# Changes to a minibinder against a DUF1566 domain-containing protein

The target is a DUF1566 domain-containing protein from Janthinobacterium lividum.

Target sequence: MYAGIIRGANGGPDEHLVLLDGDTDGVTWEAACAWAEAKGATLPTRAEQRLLMANLPDRFQARYYWSSEQAGPSTAWGQGFISGLQFSNHRSYEGRARAVRRFPI

Starting binder: MSPERAEAIRREFERLVRANLGEDYTIDVSVEADDFGEPVIIVYGPDPDELRPLDELSAEARRAV

The two are predicted to dock like this:
């Protein structure tokens, strides 16, 4: 599922963002990361979650989805897909996950 | 998004949280713009037991402003 273009940072290229099939529930942050890696992918960044909320909101449950970004020593960021609210949870929180891939333009 | 709109959304979200989740409910909030200029509400607080009510109130705050 094509999600759009993520603008490059630090001189990096802009990229196409693609949302993969598959949606997990009840996973800790480390389990979510490992699950995405097993698919040959990653969790979205917070910026990518904002793009997903704008372009593909119907492809998510109205629940909290993990991002790839840590917030502190024991916490990681994620986003709710009702409004795109972003906040951190302890890594042990059992959230949802979906995976993305990026392709150069 | 203007700084005035961002502050109005933040204030409305905090008002709704207190009205719906309790006057003692403490959260630390900022509002930032996404790549399209749309507001993103960010909460820096203790892990909430119920994420869905906060996300629903976030949607309401954005609509009210």
């Amino acid at each position: 599922m094509y999600a759009g273009i993520i603008r490059g940072a630090n001189g990096g290229p802009d990229e196409h963002l693609v949302l993969l099939d598959g949606d997990t529930d009840g996973v800790t942050w480390e389990a979510a990361c490992a699950w995405a890696e097993a698919k040959g992918a990653t969790l979205p960044t917070r910026a990518e979650q904002r793009l997903l909320m704008a372009n593909l909101p119907d492809r998510f449950q109205a629940r909290y989805y993990w991002s790839s970004e840590q917030a502190g020593p024991s916490t990681a960021w994620g986003q709710g897909f009702i409004s795109g609210l972003q906040f951190s949870n302890h890594r042990s929180y059992e959230g949802r996950a979906r995976a993305v891939r990026r392709f150069p333009i | 998004m203007s700084p005035e709109r961002a502050e109005a959304i933040r204030r409305e979200f905090e008002r709704l949280v207190r009205a719906n989740l309790g006057e003692d409910y403490t959260i630390d909030v900022s509002v930032e713009a996404d790549d399209f200029g749309e507001p993103v509400i960010i909460v820096y607080g203790p892990d909430p037991d119920e994420l869905r009510p906060l996300d629903e109130l976030s949607a309401e705050a954005r609509r009210a402003v």

All structures and shifts in binding described here are predictions, not measurements.

1. With the starting binder as the reference, what do F13V in its first helix and D47Y in a loop do? The modelled interaction gets much weaker. Binder F13 only grazes target L85, and binder D47 has no lasting contact. The variant cannot be placed reliably on the target, so the effects of removing one aromatic ring and adding another cannot be separated.

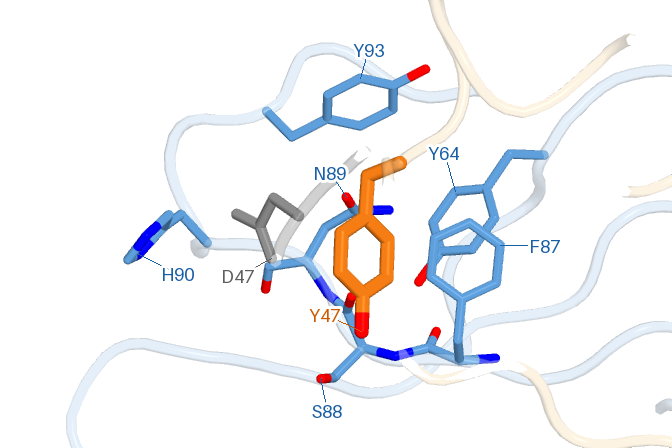
D47Y with the variant laid onto the reference pose, showing the old side chain in gray, the new one in orange and target Y64, F87, S88, N89, H90 and Y93 in blue. These views use one predicted model apiece and draw its polar contacts as dashes; a bond that most other predictions lack is treated as absent in the text.

2. What happens when the strand changes D34Q and Y44V are combined with S58K in the second helix? Predicted binding weakens. In the reference, binder D34 lies against target R50, Y44 against target W77, and S58 against target L85 while hydrogen-bonding to target S83. With no dependable pose for the variant, any of the three changes could be responsible.

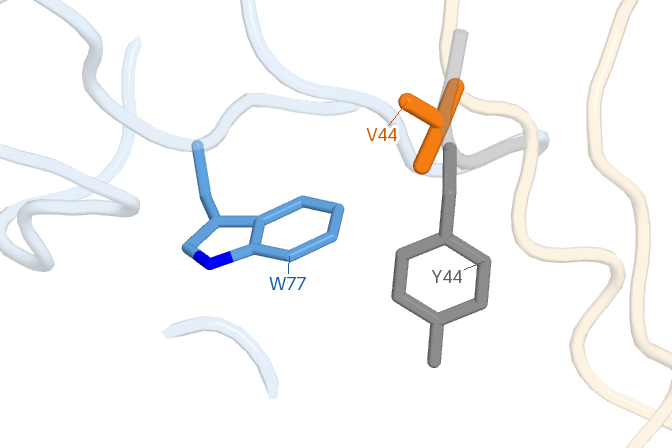
Y44V beside target W77, with the variant laid onto the reference pose.

3. How does F13V fare alongside A33N in the first strand and A59Y in the second helix? The modelled interaction is far weaker, and the pose uncertain. Binder A33 has no steady target partner, while A59 brushes target I82 and S83, where tyrosine may be too bulky. Both variants containing F13V suffer badly, but neither isolates it.

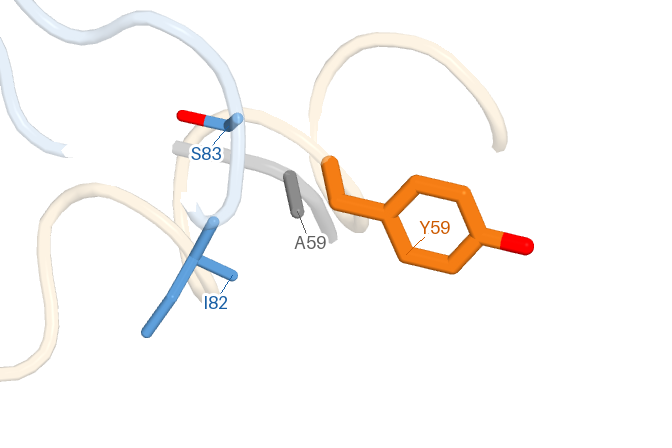
A59Y near target I82 and S83, with the variant overlaid on the reference pose.

4. What follows from the loop changes G45A and P48Q together with S58A? The modelled interaction gets stronger, and this variant becomes the reference. Where G45 and P48 made no steady contact, binder A45 forms backbone hydrogen bonds with target S88, and Q48 rests on target Y93. Binder A58 gives up serine's hydrogen bond to target S83 but stays against target L85, and binder A59 settles onto target S83. Better backbone pairing may help, though no single change can take the credit.

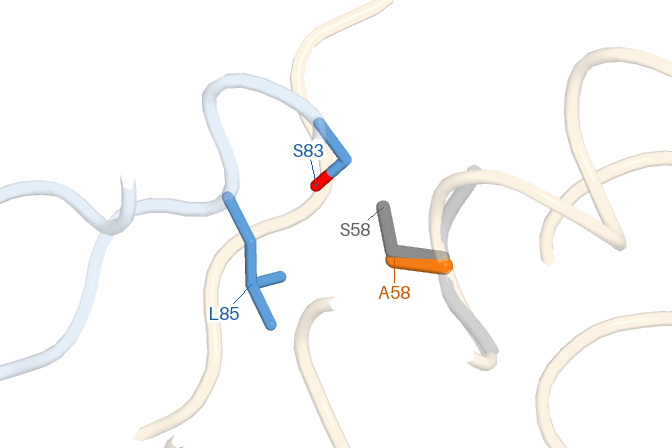
S58A beside target S83 and L85.

5. What does Y44R do in the second strand? It strengthens predicted binding and is carried forward. Arginine lies against target W77 as tyrosine did, although binder V43 loses contact with target F87. A positive side chain can interact favorably with a tryptophan ring, which may explain the gain.

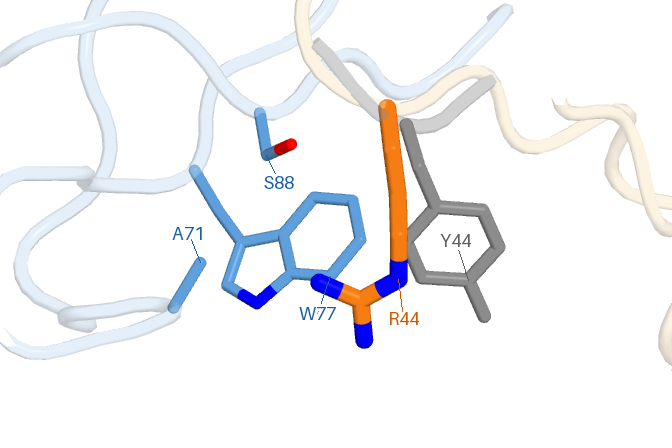
Y44R with target A71, W77 and S88.

6. How does the second helix take A58L? The modelled interaction becomes much weaker, so alanine stays. Binder A58 fits against target L85, whereas the leucine variant has no reliable pose. Space is probably tight here, a reading consistent with serine and alanine being accommodated and the earlier lysine variant faring poorly.

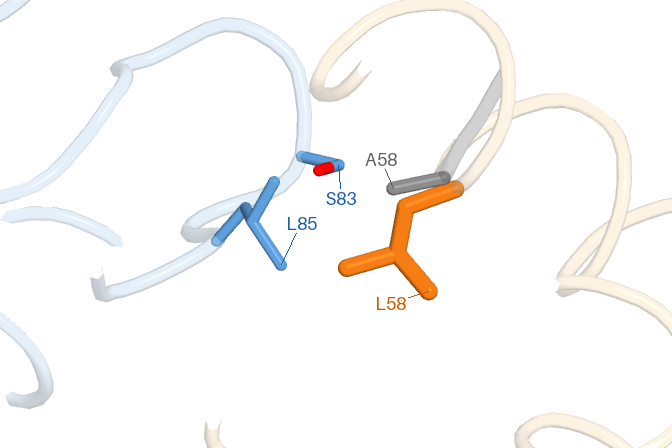
A58L next to target S83 and L85.

7. What is the effect of A45F, just past the second strand? Predicted binding gets weaker. Binder F45 keeps the backbone hydrogen bonds to target S88 and adds a contact with target T75. Those contacts do not explain the loss, but the position seems to contribute through its backbone and gain nothing from a large ring.

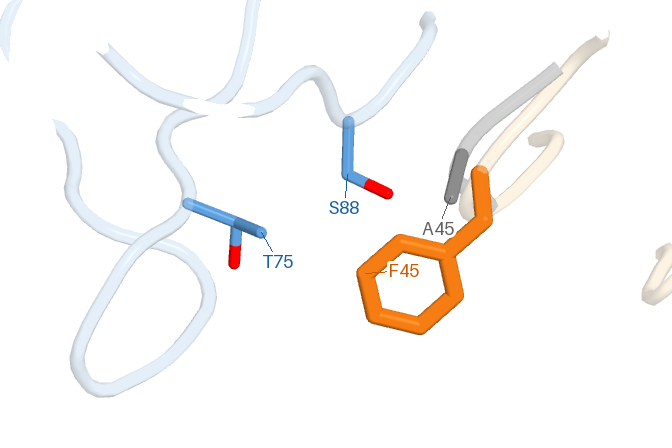
A45F with target T75 and S88.

8. Does lengthening an acid in the second helix, D55E, matter? Yes, the modelled interaction weakens. Binder D55 nestles against target G80 and I82 and hydrogen-bonds to the backbone of target F81, I82 and S83, as well as the S83 side chain. Glutamate keeps these bonds and also reaches target L85 and F87. Its extra carbon may strain the fit to this loop despite the added contacts.

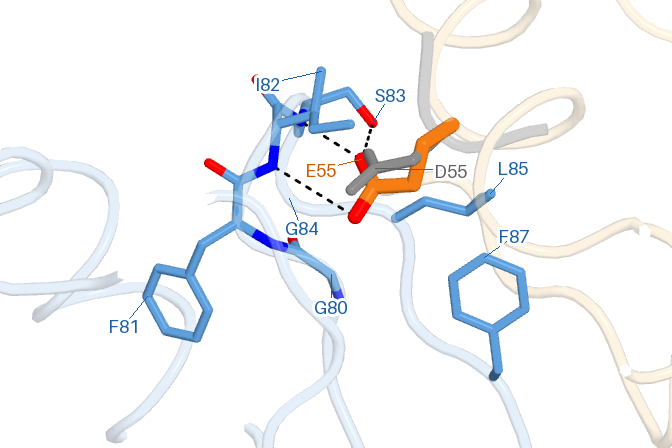
D55E among target G80, F81, I82, S83, G84, L85 and F87.

9. What comes of the loop change T26Q? The modelled interaction strengthens, and Q26 joins the reference. Neither threonine nor glutamine steadily touches the target. Binder V43 regains its contact with target F87, but how the change brings that about is unclear.

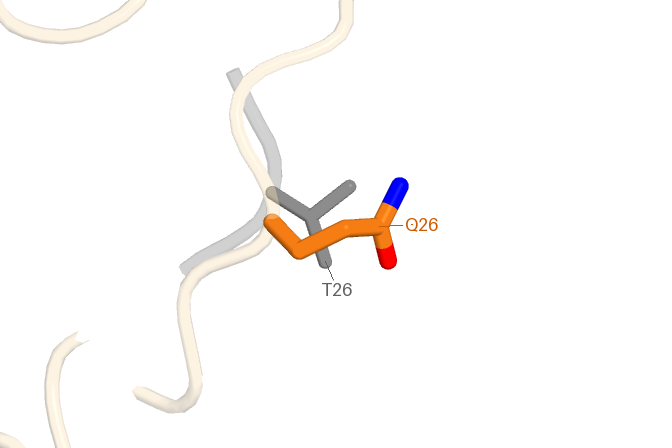
T26Q, with no target residue near enough to draw.

10. How does I42S in the second strand turn out? Predicted binding is much weaker. Serine still touches target W77, as isoleucine did, and also meets target Q86. Elsewhere, binder F36, V43 and D55 lose contacts with target R50, F87 and L85, respectively. A small polar group probably covers the tryptophan poorly and lets the strand shift.

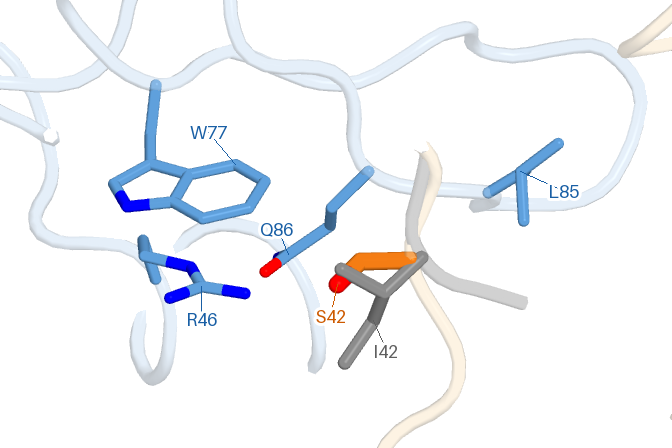
I42S with target R46, W77, L85 and Q86.

11. What about exchanging isomers in the second helix, with L54I? The modelled interaction weakens sharply. Both side chains lie against target F87, so the contacts offer no explanation. Isoleucine branches closer to the backbone, which may suit the helix or its packing less well.

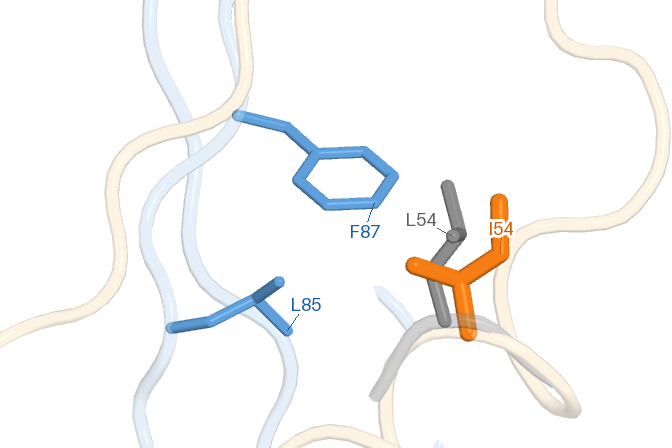
L54I near target L85 and F87.

12. What does F13Y do in the first helix? It makes the modelled interaction stronger and enters the reference. Binder F13 skims target L85, and Y13 skims both that residue and target F87. A binder loop also shifts: D35 meets target A9, and F36 moves from target R50 and L51 to R7 and G8, while binder D34 leaves target R50. The benefit may be indirect, and a preference for a ring here would fit both F13V variants.

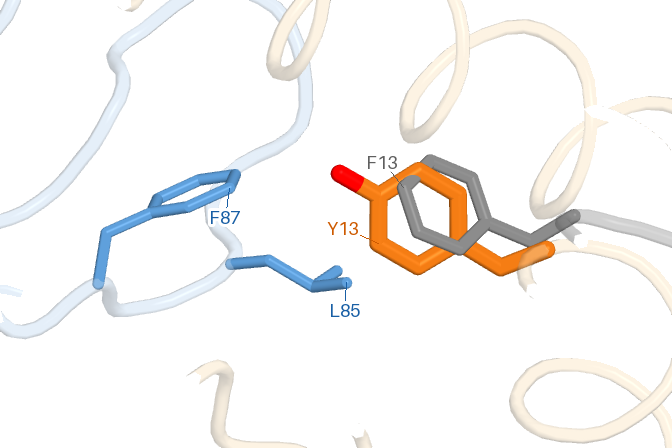
F13Y near target L85 and F87.

13. How does a charge reversal in the second helix, E56K, play out? Predicted binding is essentially unchanged, and the reference keeps E56. Lysine rests on target I82, which glutamate only brushes. Binder F36 returns to target L51 and D34 to target R50, and binder V40 meets target Q86, but the contacts with target R7, G8 and A9 disappear. These gains and losses may cancel.

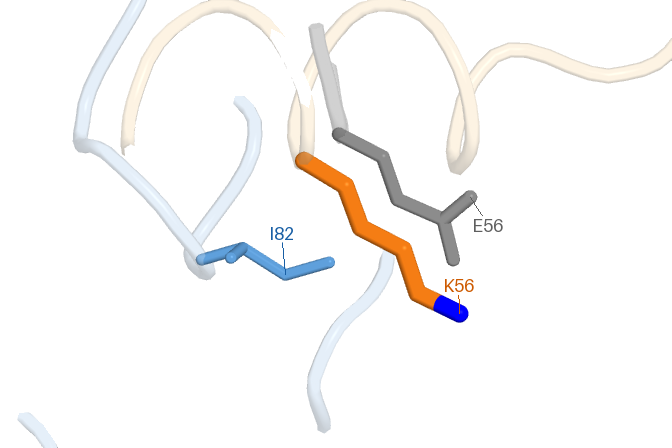
E56K beside target I82.

14. What results from R52L in the same helix? A much weaker modelled interaction. Binder R52 sits near the like charge of target R63, but also hydrogen-bonds to the backbone of target A62. Leucine cannot make that bond and only grazes target A62, R63 and I82. Binder F36 again moves to target L51, contacts with target R7 to A9 are lost, and binder V40 and I41 engage target Q86. Arginine's reach and bonding apparently outweigh any repulsion.

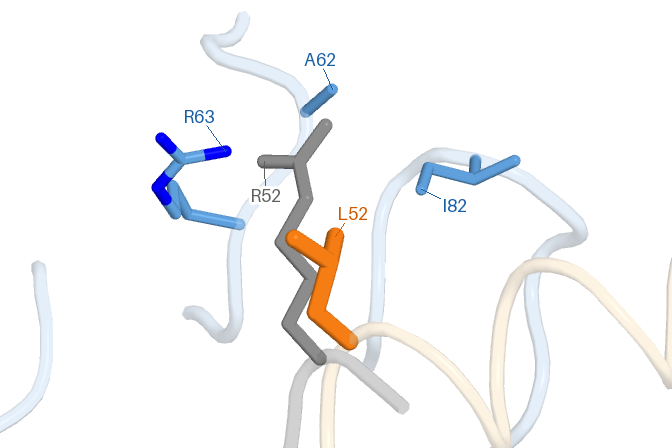
R52L with target A62, R63 and I82.

15. Does A19E in the first helix make a difference? The modelled interaction stays about the same, and the change is not kept. Neither residue has a lasting target contact, so the added charge presumably has little to act on.

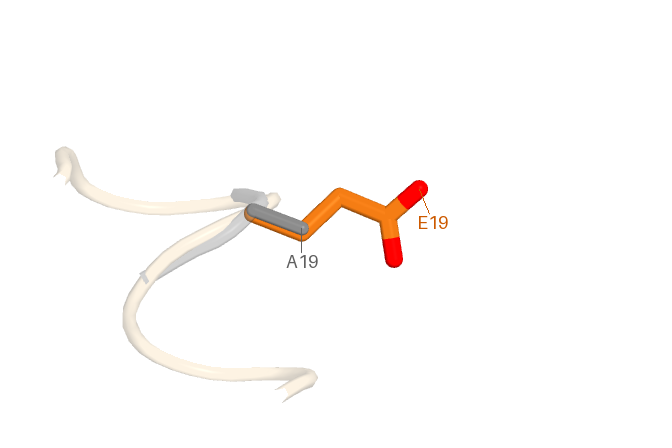
A19E, with no target residue close enough to show.

16. What do P3E in the first helix and E50K in a loop do together? Predicted binding gets stronger, and both are kept. Binder position 3 has no steady contact either way, and K50 loses the light touch of E50 on target Y93. Nearby, binder A45 gains a backbone hydrogen bond to target S88, and binder P46 settles on target F87. The loop may be better seated, but neither change is tested alone.

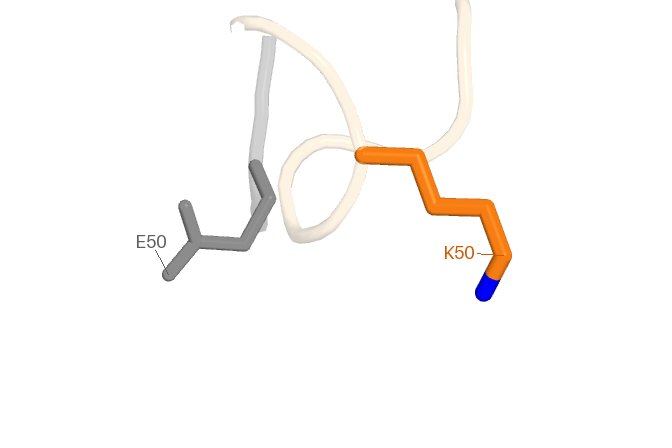
E50K, with no target residue within drawing range.

The best design overall is variant 16, which carries P3E, F13Y, T26Q, Y44R, G45A, P48Q, E50K and S58A. Its modelled interaction is far stronger than that of the starting binder, and its interface is predicted with confidence.

Final binder: MSEERAEAIRREYERLVRANLGEDYQIDVSVEADDFGEPVIIVRAPDQDKLRPLDELAAEARRAV

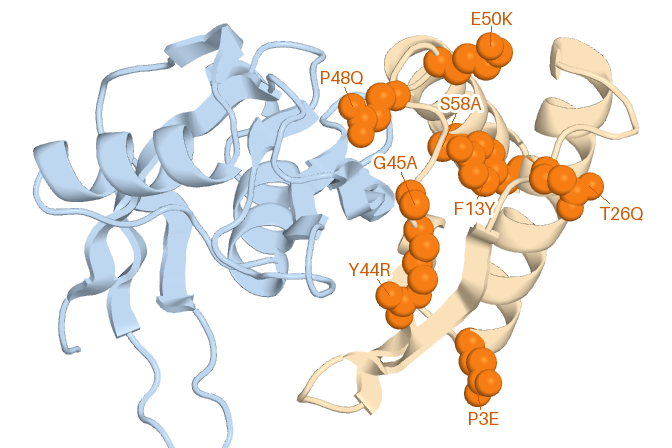
The final complex, with the target pale blue, the binder pale orange and the side chains that differ from the start as orange spheres.

The predictions favor a binder that pairs its backbone, at V43 and A45, with the target strand at Q86 and S88. Around that pairing, they favor hydrophobic I42 and long, positive R44 against target W77. Binder I41 covers target L85, and binder L51 lies among target Y64, F87 and Y93, though neither position is varied.

In the binder's second helix, the predictions favor aspartate at 55 for bonding to the backbone of target F81 to S83, arginine at 52, leucine at 54 and a small residue at 58. In the first helix, tyrosine is preferred at 13. They argue against bulk at binder positions 45 and 58, a small polar residue at 42 and leucine at 52. Even the conservative-looking L54I and D55E weaken predicted binding, which suggests that this surface needs side chains of matching length and shape as well as matching chemistry.